Student: The target is a barstar (barnase inhibitor) domain-containing protein from Ruminococcus, and one residue of the site stands out: a phenylalanine ringed largely by acidic neighbours. The binder is a nanobody.
Target sequence: MSDYVEIIENDGSLDVMFYIDRDEIMAIGEELAAINANAYMNGYNWQALLDCYITKFAPGLAFAFEADSEADMFAAYFEKSEEGARNAMTLVNIIKSLIEDKQKLFRFVSEYGDEVDWD
Starting nanobody sequence: QVQLQESGGGTVQPGGSLKLSCSAAPETGITIYAMGWFRQAPGQEREFVAGIDDLTGDPYYADSVKGRFTISRDNAMNAVYLQMNSVKAEDTAVYYCAAVIIFRRGGRLFRRTYWGQGTQVTVSS

Predicted complex (target, then binder):
Amino acid sequence: MSDYVEIIENDGSLDVMFYIDRDEIMAIGEELAAINANAYMNGYNWQALLDCYITKFAPGLAFAFEADSEADMFAAYFEKSEEGARNAMTLVNIIKSLIEDKQKLFRFVSEYGDEVDWD
Amino acid sequence: QVQLQESGGGTVQPGGSLKLSCSAAPETGITIYAMGWFRQAPGQEREFVAGIDDLTGDPYYADSVKGRFTISRDNAMNAVYLQMNSVKAEDTAVYYCAAVIIFRRGGRLFRRTYWGQGTQVTVSS
Repeated sequence: MSDYVEIIENDGSLDVMFYIDRDEIMAIGEELAAINANAYMNGYNWQALLDCYITKFAPGLAFAFEADSEADMFAAYFEKSEEGARNAMTLVNIIKSLIEDKQKLFRFVSEYGDEVDWD
Repeated sequence: QVQLQESGGGTVQPGGSLKLSCSAAPETGITIYAMGWFRQAPGQEREFVAGIDDLTGDPYYADSVKGRFTISRDNAMNAVYLQMNSVKAEDTAVYYCAAVIIFRRGGRLFRRTYWGQGTQVTVSS
């Protein structure tokens, strides 16, 4: 069980919660800053990176959720439906794949970081 | 926060072409991050067709339409177009324009998706 990302079922939505303030996530963020000077990797930067990644590799997901960011958290909101649940899990799996395969994440930021709309 | 209006739907023969248009009217201070097209045939789930990123201008497509459809954007008019070529019977659907906006309010960054009302495309021999 990952302590940095989870799906929470609320009355009106399925929420993907990505906690930026976890030690593992903060450590990865520091490594990303060495690759791209704009990558401060607060919640706003993670939203921007994920938006870029999604349009390139999971474009059907790009329009499937609404989201909020704060400095220490990214939250994405999906409809409570079979399709919404599949989409929420897809986002969770994307986040896990980037966090747990740092070479993949570092290559992405190295190659596409200048296409990310960093704050 | 953004109003979307589609046009250009209609009937087209298999192998033919049709061009869809979507204009966006964002409220003052709202920036459109991405625009795209989805479609829904009777009895099926809505599926992604094509999108275009505001920042890079790069288009992206569903596998089922690659090589046949082209999405483009007119930045001056806040409009996107879907050029549909070599159409097939399975392209028959209601086509929906969508836009993603990103805005700040109360110290938070919000991402919201807006949808048009849809335009019917019918491919018939």
Which residue is that, and what meets it at the start?

Tutor: It is the target's Phe63. In the starting model the nanobody's Ala34, Phe38, Phe48, Ala98, Val100, Thr113 and Trp115 all lie against it. Around it the target shows Asp51, Glu66, Asp68, Glu70, Glu115 and Asp117, so the site mixes one greasy spot with a lot of negative charge. Every structure and every binding outcome discussed here is computed; none has been measured in a laboratory. Each trial is judged against the incumbent, the best design so far.

Student: The first trial makes two substitutions in the starting design. Tyr33→Lys is in CDR1, where the tyrosine rests on the target's Asp51. Leu109→Val is in CDR3, where the leucine rests on the target's Tyr44 and pairs backbone to backbone with Ser69. Do they reduce the binder's affinity for the target?

Tutor: No, predicted affinity seems to increase, and this design becomes the incumbent. Lys33 only grazes Asp51, while Val109 keeps both of the leucine's contacts. A positive side chain plausibly suits this acidic surface better than a tyrosine, but the two changes arrive together, so neither can claim the gain.

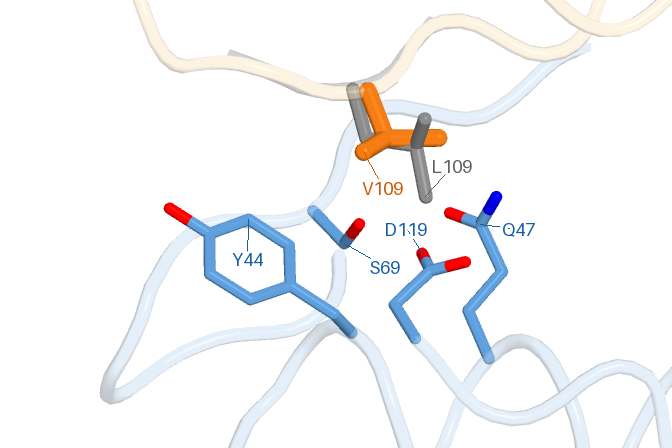
Close-up of Leu109→Val, with the old side chain in gray, the new one in orange and the target's Tyr44, Gln47, Ser69 and Asp119 in blue. The close-ups each come from a single predicted structure, whose polar contacts are dashed; some don't hold up in repeat predictions, and the text doesn't count them.

Student: Next is Thr113→Val, late in CDR3. The threonine touches the target's Phe63, its side chain hydrogen-bonds to the backbone of Phe65, and its own backbone hydrogen-bonds to Glu66. Would the Thr113→Val variant be a stronger or a weaker candidate for binding the target?

Tutor: Stronger, by prediction, and it is carried forward. Val113 gives up the side-chain hydrogen bond to Phe65 but keeps its place against Phe63 and its backbone bond to Glu66. The likely reason is polarity: a fully nonpolar side chain suits a phenylalanine neighbour better than one carrying a hydroxyl.

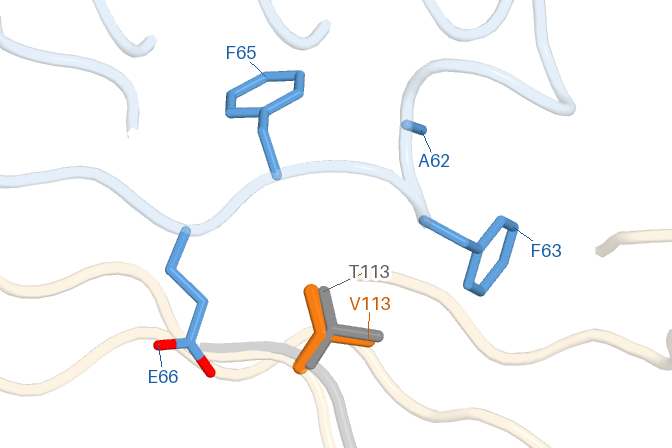
Close-up of Thr113→Val, with the target's Ala62, Phe63, Phe65 and Glu66.

Student: Now Arg111→Tyr, in the middle of CDR3. This arginine forms a salt bridge with the target's Asp51, its side chain hydrogen-bonds to the backbone of Ala62 and Phe65, it lies along Phe65 and Ala67, and its backbone pairs with that of Ala67. True or false: with this substitution, the binder no longer binds the target as well as the incumbent.

Tutor: True; it is predicted to bind far less well, so the incumbent stays. Tyr111 keeps the backbone pairing with Ala67 and rests on Gln47 and Ala67, but the salt bridge and both side-chain hydrogen bonds are gone. Tyrosine is large but carries no positive charge to answer Asp51, which probably accounts for much of the fall.

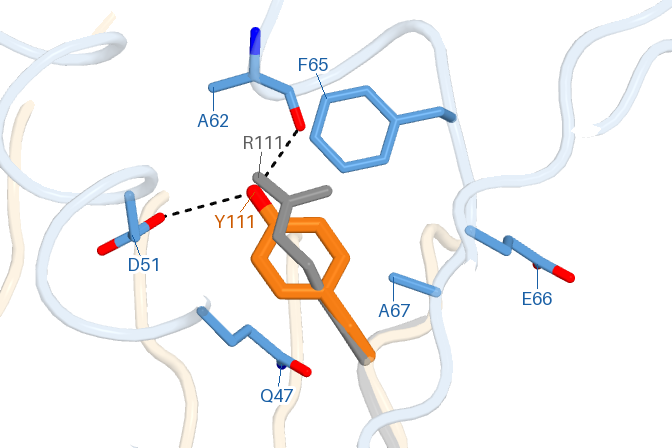
Close-up of Arg111→Tyr, with the target's Gln47, Asp51, Ala62, Phe65, Glu66 and Ala67.

Student: The same arginine is then cut back to a methyl group: Arg111→Ala, again from the incumbent, with the same contacts at stake. Does that reduce the binder's affinity for the target?

Tutor: Yes, predicted affinity seems to drop sharply, and the substitution is not kept. Ala111 still pairs through its backbone with Ala67 and touches that residue, but nothing reaches Asp51, Ala62 or Phe65. The backbone pairing alone does not appear to be enough; the charged side chain seems to matter.

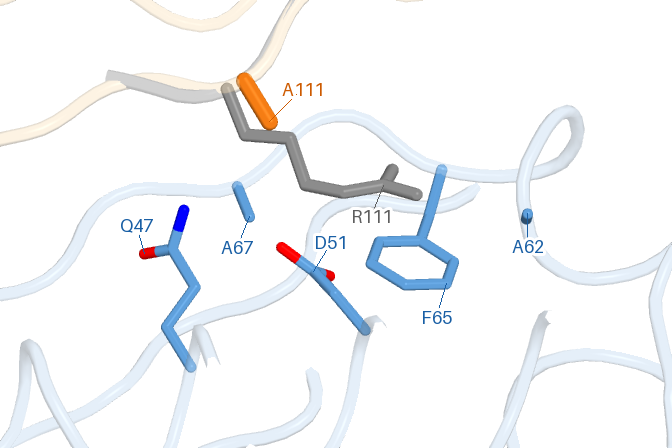
Close-up of Arg111→Ala, with the target's Gln47, Asp51, Ala62, Phe65 and Ala67.

Student: The next trial combines three substitutions: Asp53→Leu and Asp58→Asn in CDR2, and Arg111→Asn in CDR3. Asp53 just reaches the target's Thr55, Asp58 sits uncomfortably near the like-charged Glu115, and Arg111 has the contacts already described. Would this variant be a stronger or a weaker candidate?

Tutor: Much weaker, according to the prediction, and the incumbent stands. Leu53 gains contact with Thr55, Pro59 and Phe63, and Asn58 has no lasting contact. Asn111 hydrogen-bonds to Gln47 and keeps the backbone pairing with Ala67, but it is uncharged and loses the salt bridge to Asp51. That loss fits the two earlier trials at position 111, though this trial cannot separate the three changes.

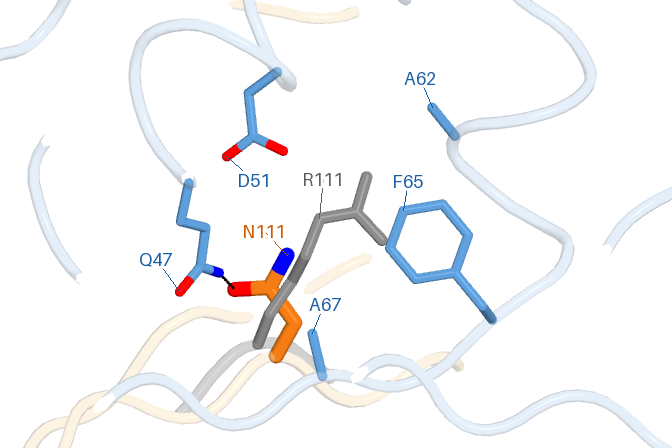
Close-up of Arg111→Asn, with the target's Gln47, Asp51, Ala62, Phe65 and Ala67.

Student: Gly36→Thr moves to CDR1, where the glycine only brushes the target's Phe63. True or false: with this substitution, the binder no longer binds the target as well as the incumbent.

Tutor: True; it is expected to bind less well, and glycine stays. Thr36 does gain a real contact with Phe63, so the local picture looks improved. Elsewhere, though, the nanobody's Phe48 loses Gly60, Tyr60 loses Lys56, and Asp53 ends up near the like-charged Glu115. Perhaps the extra bulk disturbs its surroundings, but the contacts only hint at that.

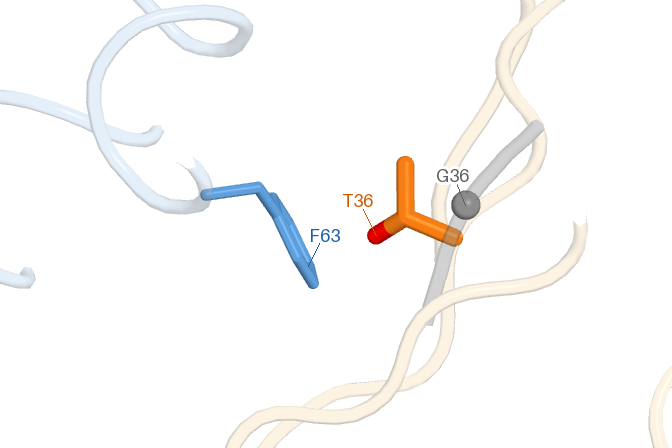
Close-up of Gly36→Thr, with the target's Phe63.

Student: Val113→Ala returns to the position that changed from threonine. The valine now rests on the target's Phe63 and bonds through its backbone to Glu66. Does shortening it reduce the binder's affinity for the target?

Tutor: Yes, predicted affinity seems to decrease, so valine is retained. Ala113 keeps the backbone hydrogen bond to Glu66 but no longer reaches Phe63. Both residues are nonpolar, so size is the likely difference: alanine is too small to cover the phenylalanine.

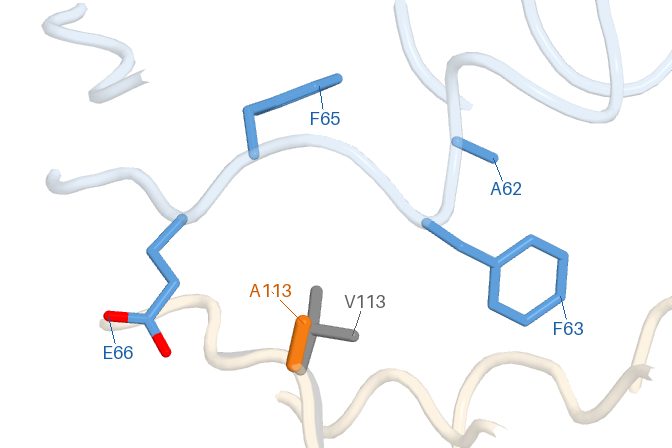
Close-up of Val113→Ala, with the target's Ala62, Phe63, Phe65 and Glu66.

Student: Arg111→Gly removes the side chain at 111 altogether, and with it whatever the arginine offers Asp51, Ala62 and Phe65. Is this variant a stronger or a weaker candidate for binding the target?

Tutor: Far weaker, it seems from the model, and arginine remains. Gly111 keeps only the backbone pairing with the target's Ala67. The nanobody's Trp115 also loses its contact with Phe63. As with alanine, the missing charge and length are the probable cause.

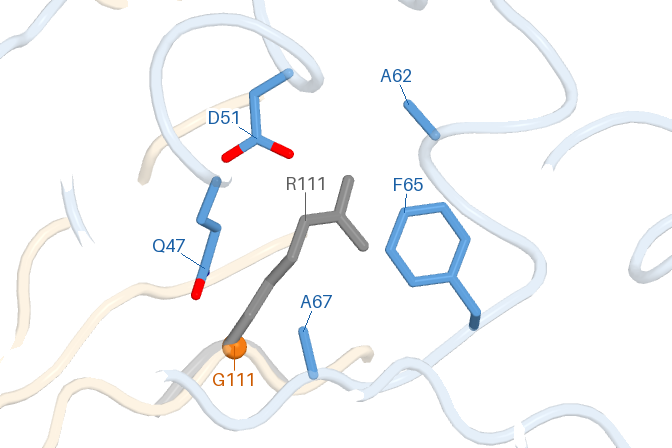
Close-up of Arg111→Gly, with the target's Gln47, Asp51, Ala62, Phe65 and Ala67.

Student: Two substitutions come next: Tyr60→Asp in CDR2 and Arg111→Ser in CDR3. Tyr60 lies across the target's Thr55, Lys56 and Pro59; Arg111 has its usual set of contacts. True or false: the binder no longer binds the target as well as the incumbent.

Tutor: True; it is predicted to bind much less well, and neither change is kept. Asp60 retains only Pro59, while Ser111 keeps the backbone pairing and a touch on Ala67. The nanobody's Glu45 also loses its salt bridge with the target's Arg86. A short, neutral serine cannot replace arginine's charge near Asp51, but the share owed to Asp60 is unknown.

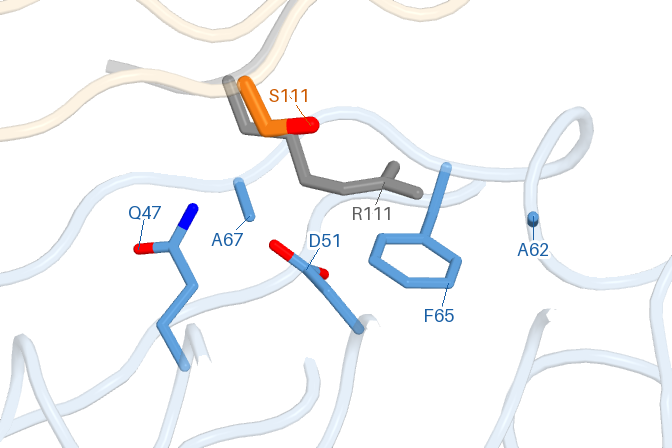
Close-up of Arg111→Ser, with the target's Gln47, Asp51, Ala62, Phe65 and Ala67.

Student: Now Met35→Arg in CDR1, with Arg104→Gln and Arg112→Glu in CDR3. Met35 and Arg104 merely skim the target's Phe63 and Asp119. Arg112 does more: salt bridges with Glu66 and Asp68, and a side-chain hydrogen bond to the backbone of Ala67. Does this trio reduce the binder's affinity for the target?

Tutor: No, predicted affinity seems about steady, and the incumbent is unchanged. Arg35 and Gln104 touch as lightly as their predecessors. Glu112 still lies against Glu66 but loses the salt bridges and the hydrogen bond. Placing a negative charge beside acidic residues would normally be expected to hurt, so the contacts do not explain this result; one change may be offsetting another.

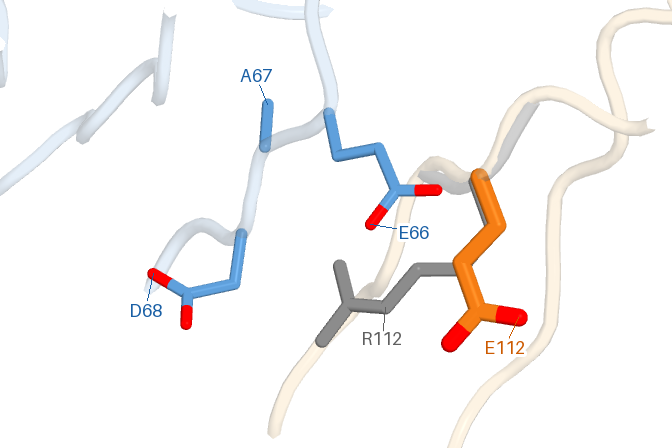
Close-up of Arg112→Glu, with the target's Glu66, Ala67 and Asp68.

Student: Asp53→Leu now appears alone, in CDR2, where the aspartate has only a faint contact with the target's Thr55. Would this variant be a stronger or a weaker candidate?

Tutor: Neither; the prediction makes it roughly equivalent, and aspartate stays. Leu53 spreads over Thr55, Pro59, Ala62 and Phe63, a fitting place for a greasy side chain. Meanwhile the nanobody's Phe48 loses Pro59 and Thr56 loses Glu115. The gains and losses may cancel.

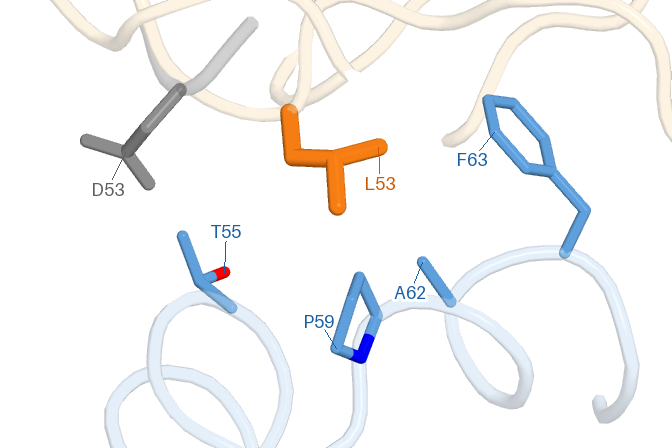
Close-up of Asp53→Leu, with the target's Thr55, Pro59, Ala62 and Phe63.

Student: Another trio: Lys33→Arg and Gly36→Phe in CDR1, and Tyr60→Asn in CDR2. Lys33 has no lasting contact in the incumbent, Gly36 brushes the target's Phe63, and Tyr60 covers Thr55, Lys56 and Pro59. True or false: the binder no longer binds the target as well as the incumbent.

Tutor: True; it is modelled as binding less well, and all three are dropped. Arg33 makes only glancing contacts, Phe36 rests on Ala62, and Asn60 keeps Pro59 while hydrogen-bonding to the backbone of Thr55 and Lys56. The nanobody's Ala98 and Val100 both lose Phe63. Bulk at 36 may again be disruptive, as with threonine, but the trial does not isolate it.

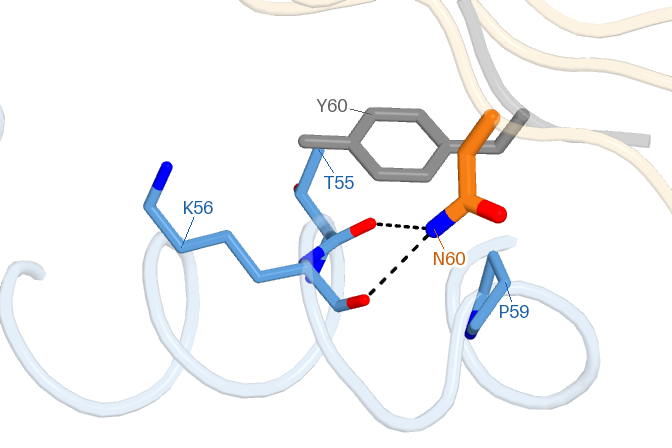
Close-up of Tyr60→Asn, with the target's Thr55, Lys56 and Pro59.

Student: Three more together: Thr56→His in CDR2, with Arg111→His and Val113→Phe in CDR3. Thr56 touches the target's Glu115, Arg111 holds Asp51, and Val113 covers Phe63. Do they reduce the binder's affinity for the target?

Tutor: Yes, predicted affinity seems to fall heavily, and the incumbent stays. The model offers no placement of these new side chains that can be trusted, so there are no new contacts to interpret. Losing Arg111 is in line with the earlier failures there, but blame cannot be divided among the three.

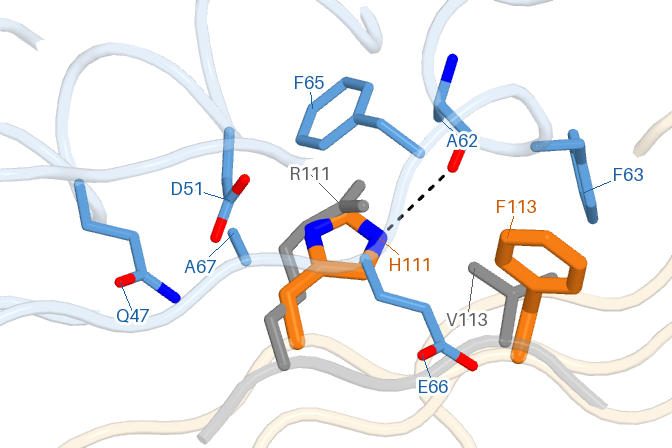
Close-up of Arg111→His and Val113→Phe, with the target's Gln47, Asp51, Ala62, Phe63, Phe65, Glu66 and Ala67.

Student: Val109→Pro joins Arg111→Tyr, both in CDR3. Val109 rests on the target's Tyr44 and pairs through its backbone with Ser69; Arg111 is as before. Is this a stronger or a weaker candidate for binding the target?

Tutor: Much weaker, the prediction suggests, so neither is adopted. Pro109 still meets Tyr44 but loses the backbone pairing with Ser69. Tyr111 rests on Gln47, Asp51 and Ala67, without the salt bridge. Since Arg111→Tyr alone was already far worse, the proline's own effect cannot be read from this.

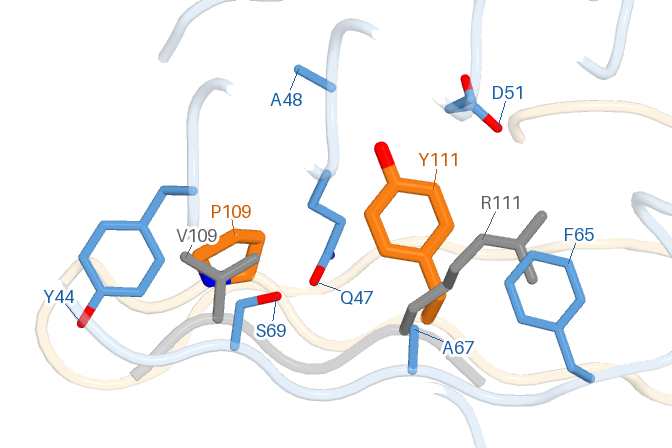
Close-up of Arg111→Tyr and Val109→Pro, with the target's Tyr44, Gln47, Ala48, Asp51, Phe65, Ala67 and Ser69.

Student: Arg104→Asp reverses a charge in CDR3. The arginine bridges to the target's Asp119 in the starting model but only skims it in the incumbent. True or false: with this substitution, the binder no longer binds the target as well as the incumbent.

Tutor: False; it is predicted to bind about as well, though with no gain to carry forward. Asp104 has no lasting contact with the target. With so little contact to begin with, even a reversed charge probably has little to act on.

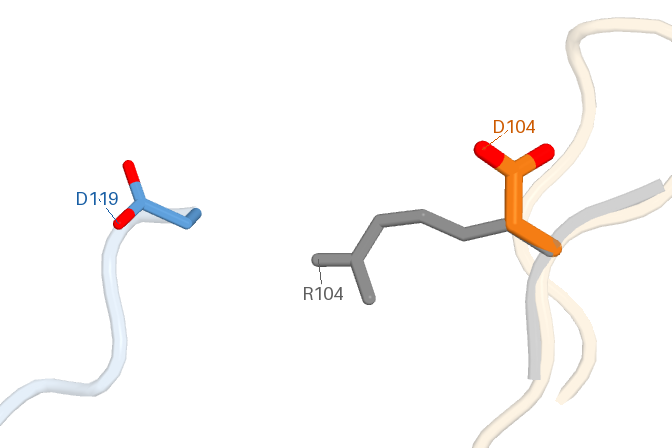
Close-up of Arg104→Asp, with the target's Asp119.

Student: The next trio is Ala34→Leu in CDR1, Leu55→Lys in CDR2 and Phe110→Leu in CDR3. Ala34 lightly meets the target's Phe63, Leu55 lies on Glu115, and Phe110 lies on Asp68. Do these reduce the binder's affinity for the target?

Tutor: No, predicted affinity seems to increase, and the trio becomes the incumbent. Leu34 now covers Thr55 and Phe63, Lys55 forms a salt bridge with Asp117, and Leu110 makes only slight contact with Ala67 and Asp68. A larger greasy side chain by Phe63 and a positive one by Asp117 both make chemical sense, but the gain belongs to the group.

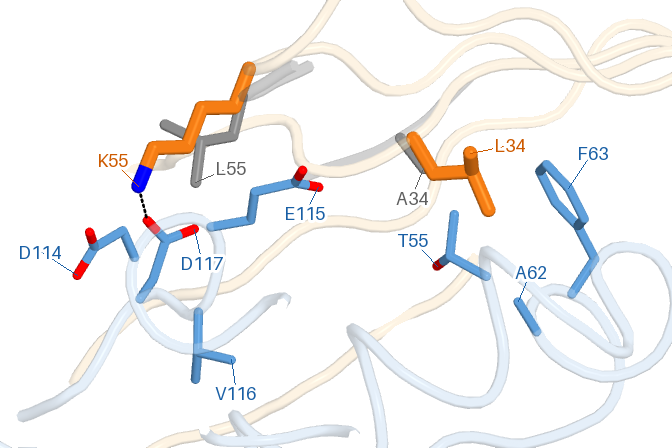
Close-up of Leu55→Lys and Ala34→Leu, with the target's Thr55, Ala62, Phe63, Asp114, Glu115, Val116 and Asp117.

Student: Then Arg108→Ile, in CDR3, where the arginine lies against the target's Glu70. Would this variant be a stronger or a weaker candidate?

Tutor: Neither; it comes out equivalent in the prediction, and arginine stays. Ile108 rests on both Asp68 and Glu70. In the incumbent, Arg108 has contact with Glu70 but no salt bridge, which may be why losing its charge costs little.

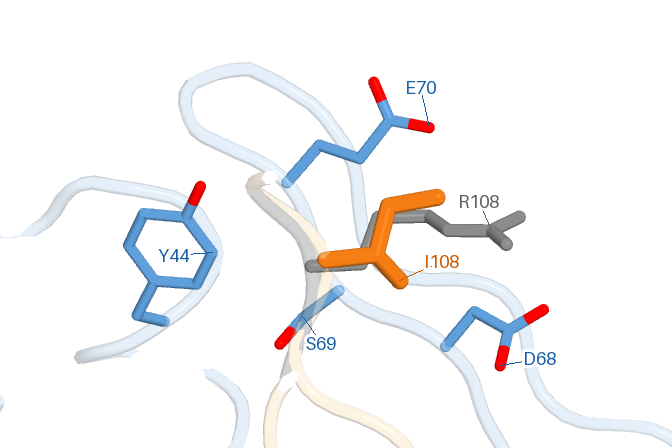
Close-up of Arg108→Ile, with the target's Tyr44, Asp68, Ser69 and Glu70.

Student: Which design stands at the end?

Tutor: The one carrying Lys33, Leu34, Lys55, Val109, Leu110 and Val113, predicted to be far better than the start.
Final nanobody sequence: QVQLQESGGGTVQPGGSLKLSCSAAPETGITIKLMGWFRQAPGQEREFVAGIDDKTGDPYYADSVKGRFTISRDNAMNAVYLQMNSVKAEDTAVYYCAAVIIFRRGGRVLRRVYWGQGTQVTVSS

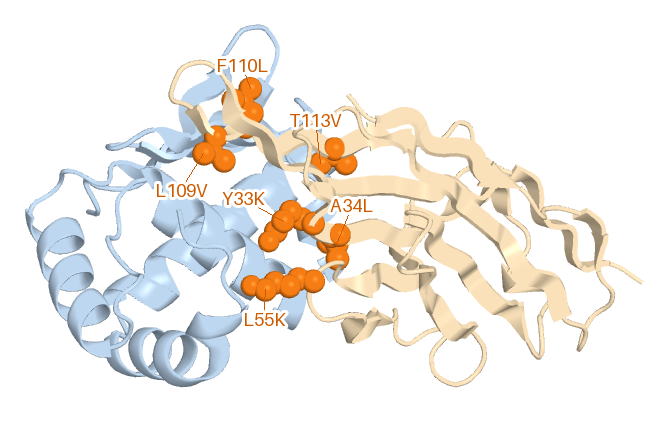
The whole final complex, with the target in pale blue, the nanobody in pale orange and the side chains that differ from the start as orange spheres.

Student: So what does this target want from a binder?

Tutor: Above all, the predictions favor arginine at 111, bridging to the target's Asp51 and bonding to the backbone of Ala62 and Phe65. Tyrosine, alanine and glycine each fail badly there on their own, and asparagine, serine and histidine fail in combinations. Phe63 wants nonpolar cover of the right size: at 113, valine beats both threonine and alanine. Leucine at 34 fits the same idea, though it was tested only in company.

Student: And the acidic rim?

Tutor: Positive charge looks suitable at 33 and 55, and in the final model both lysines bridge to Asp117, but each arrived alongside other changes. Charge is not a universal remedy: position 104 tolerates aspartate, 108 accepts isoleucine, and glutamate at 112 passed within a trio, unexplained. Position 53 takes aspartate or leucine equally well. It seems wise to keep glycine at 36, since threonine alone does worse there, and to keep tyrosine at 60, with less certainty, because its replacements were never tried alone. What to avoid most is giving up the arginine at 111; next, shrinking the valine at 113 or adding bulk at 36.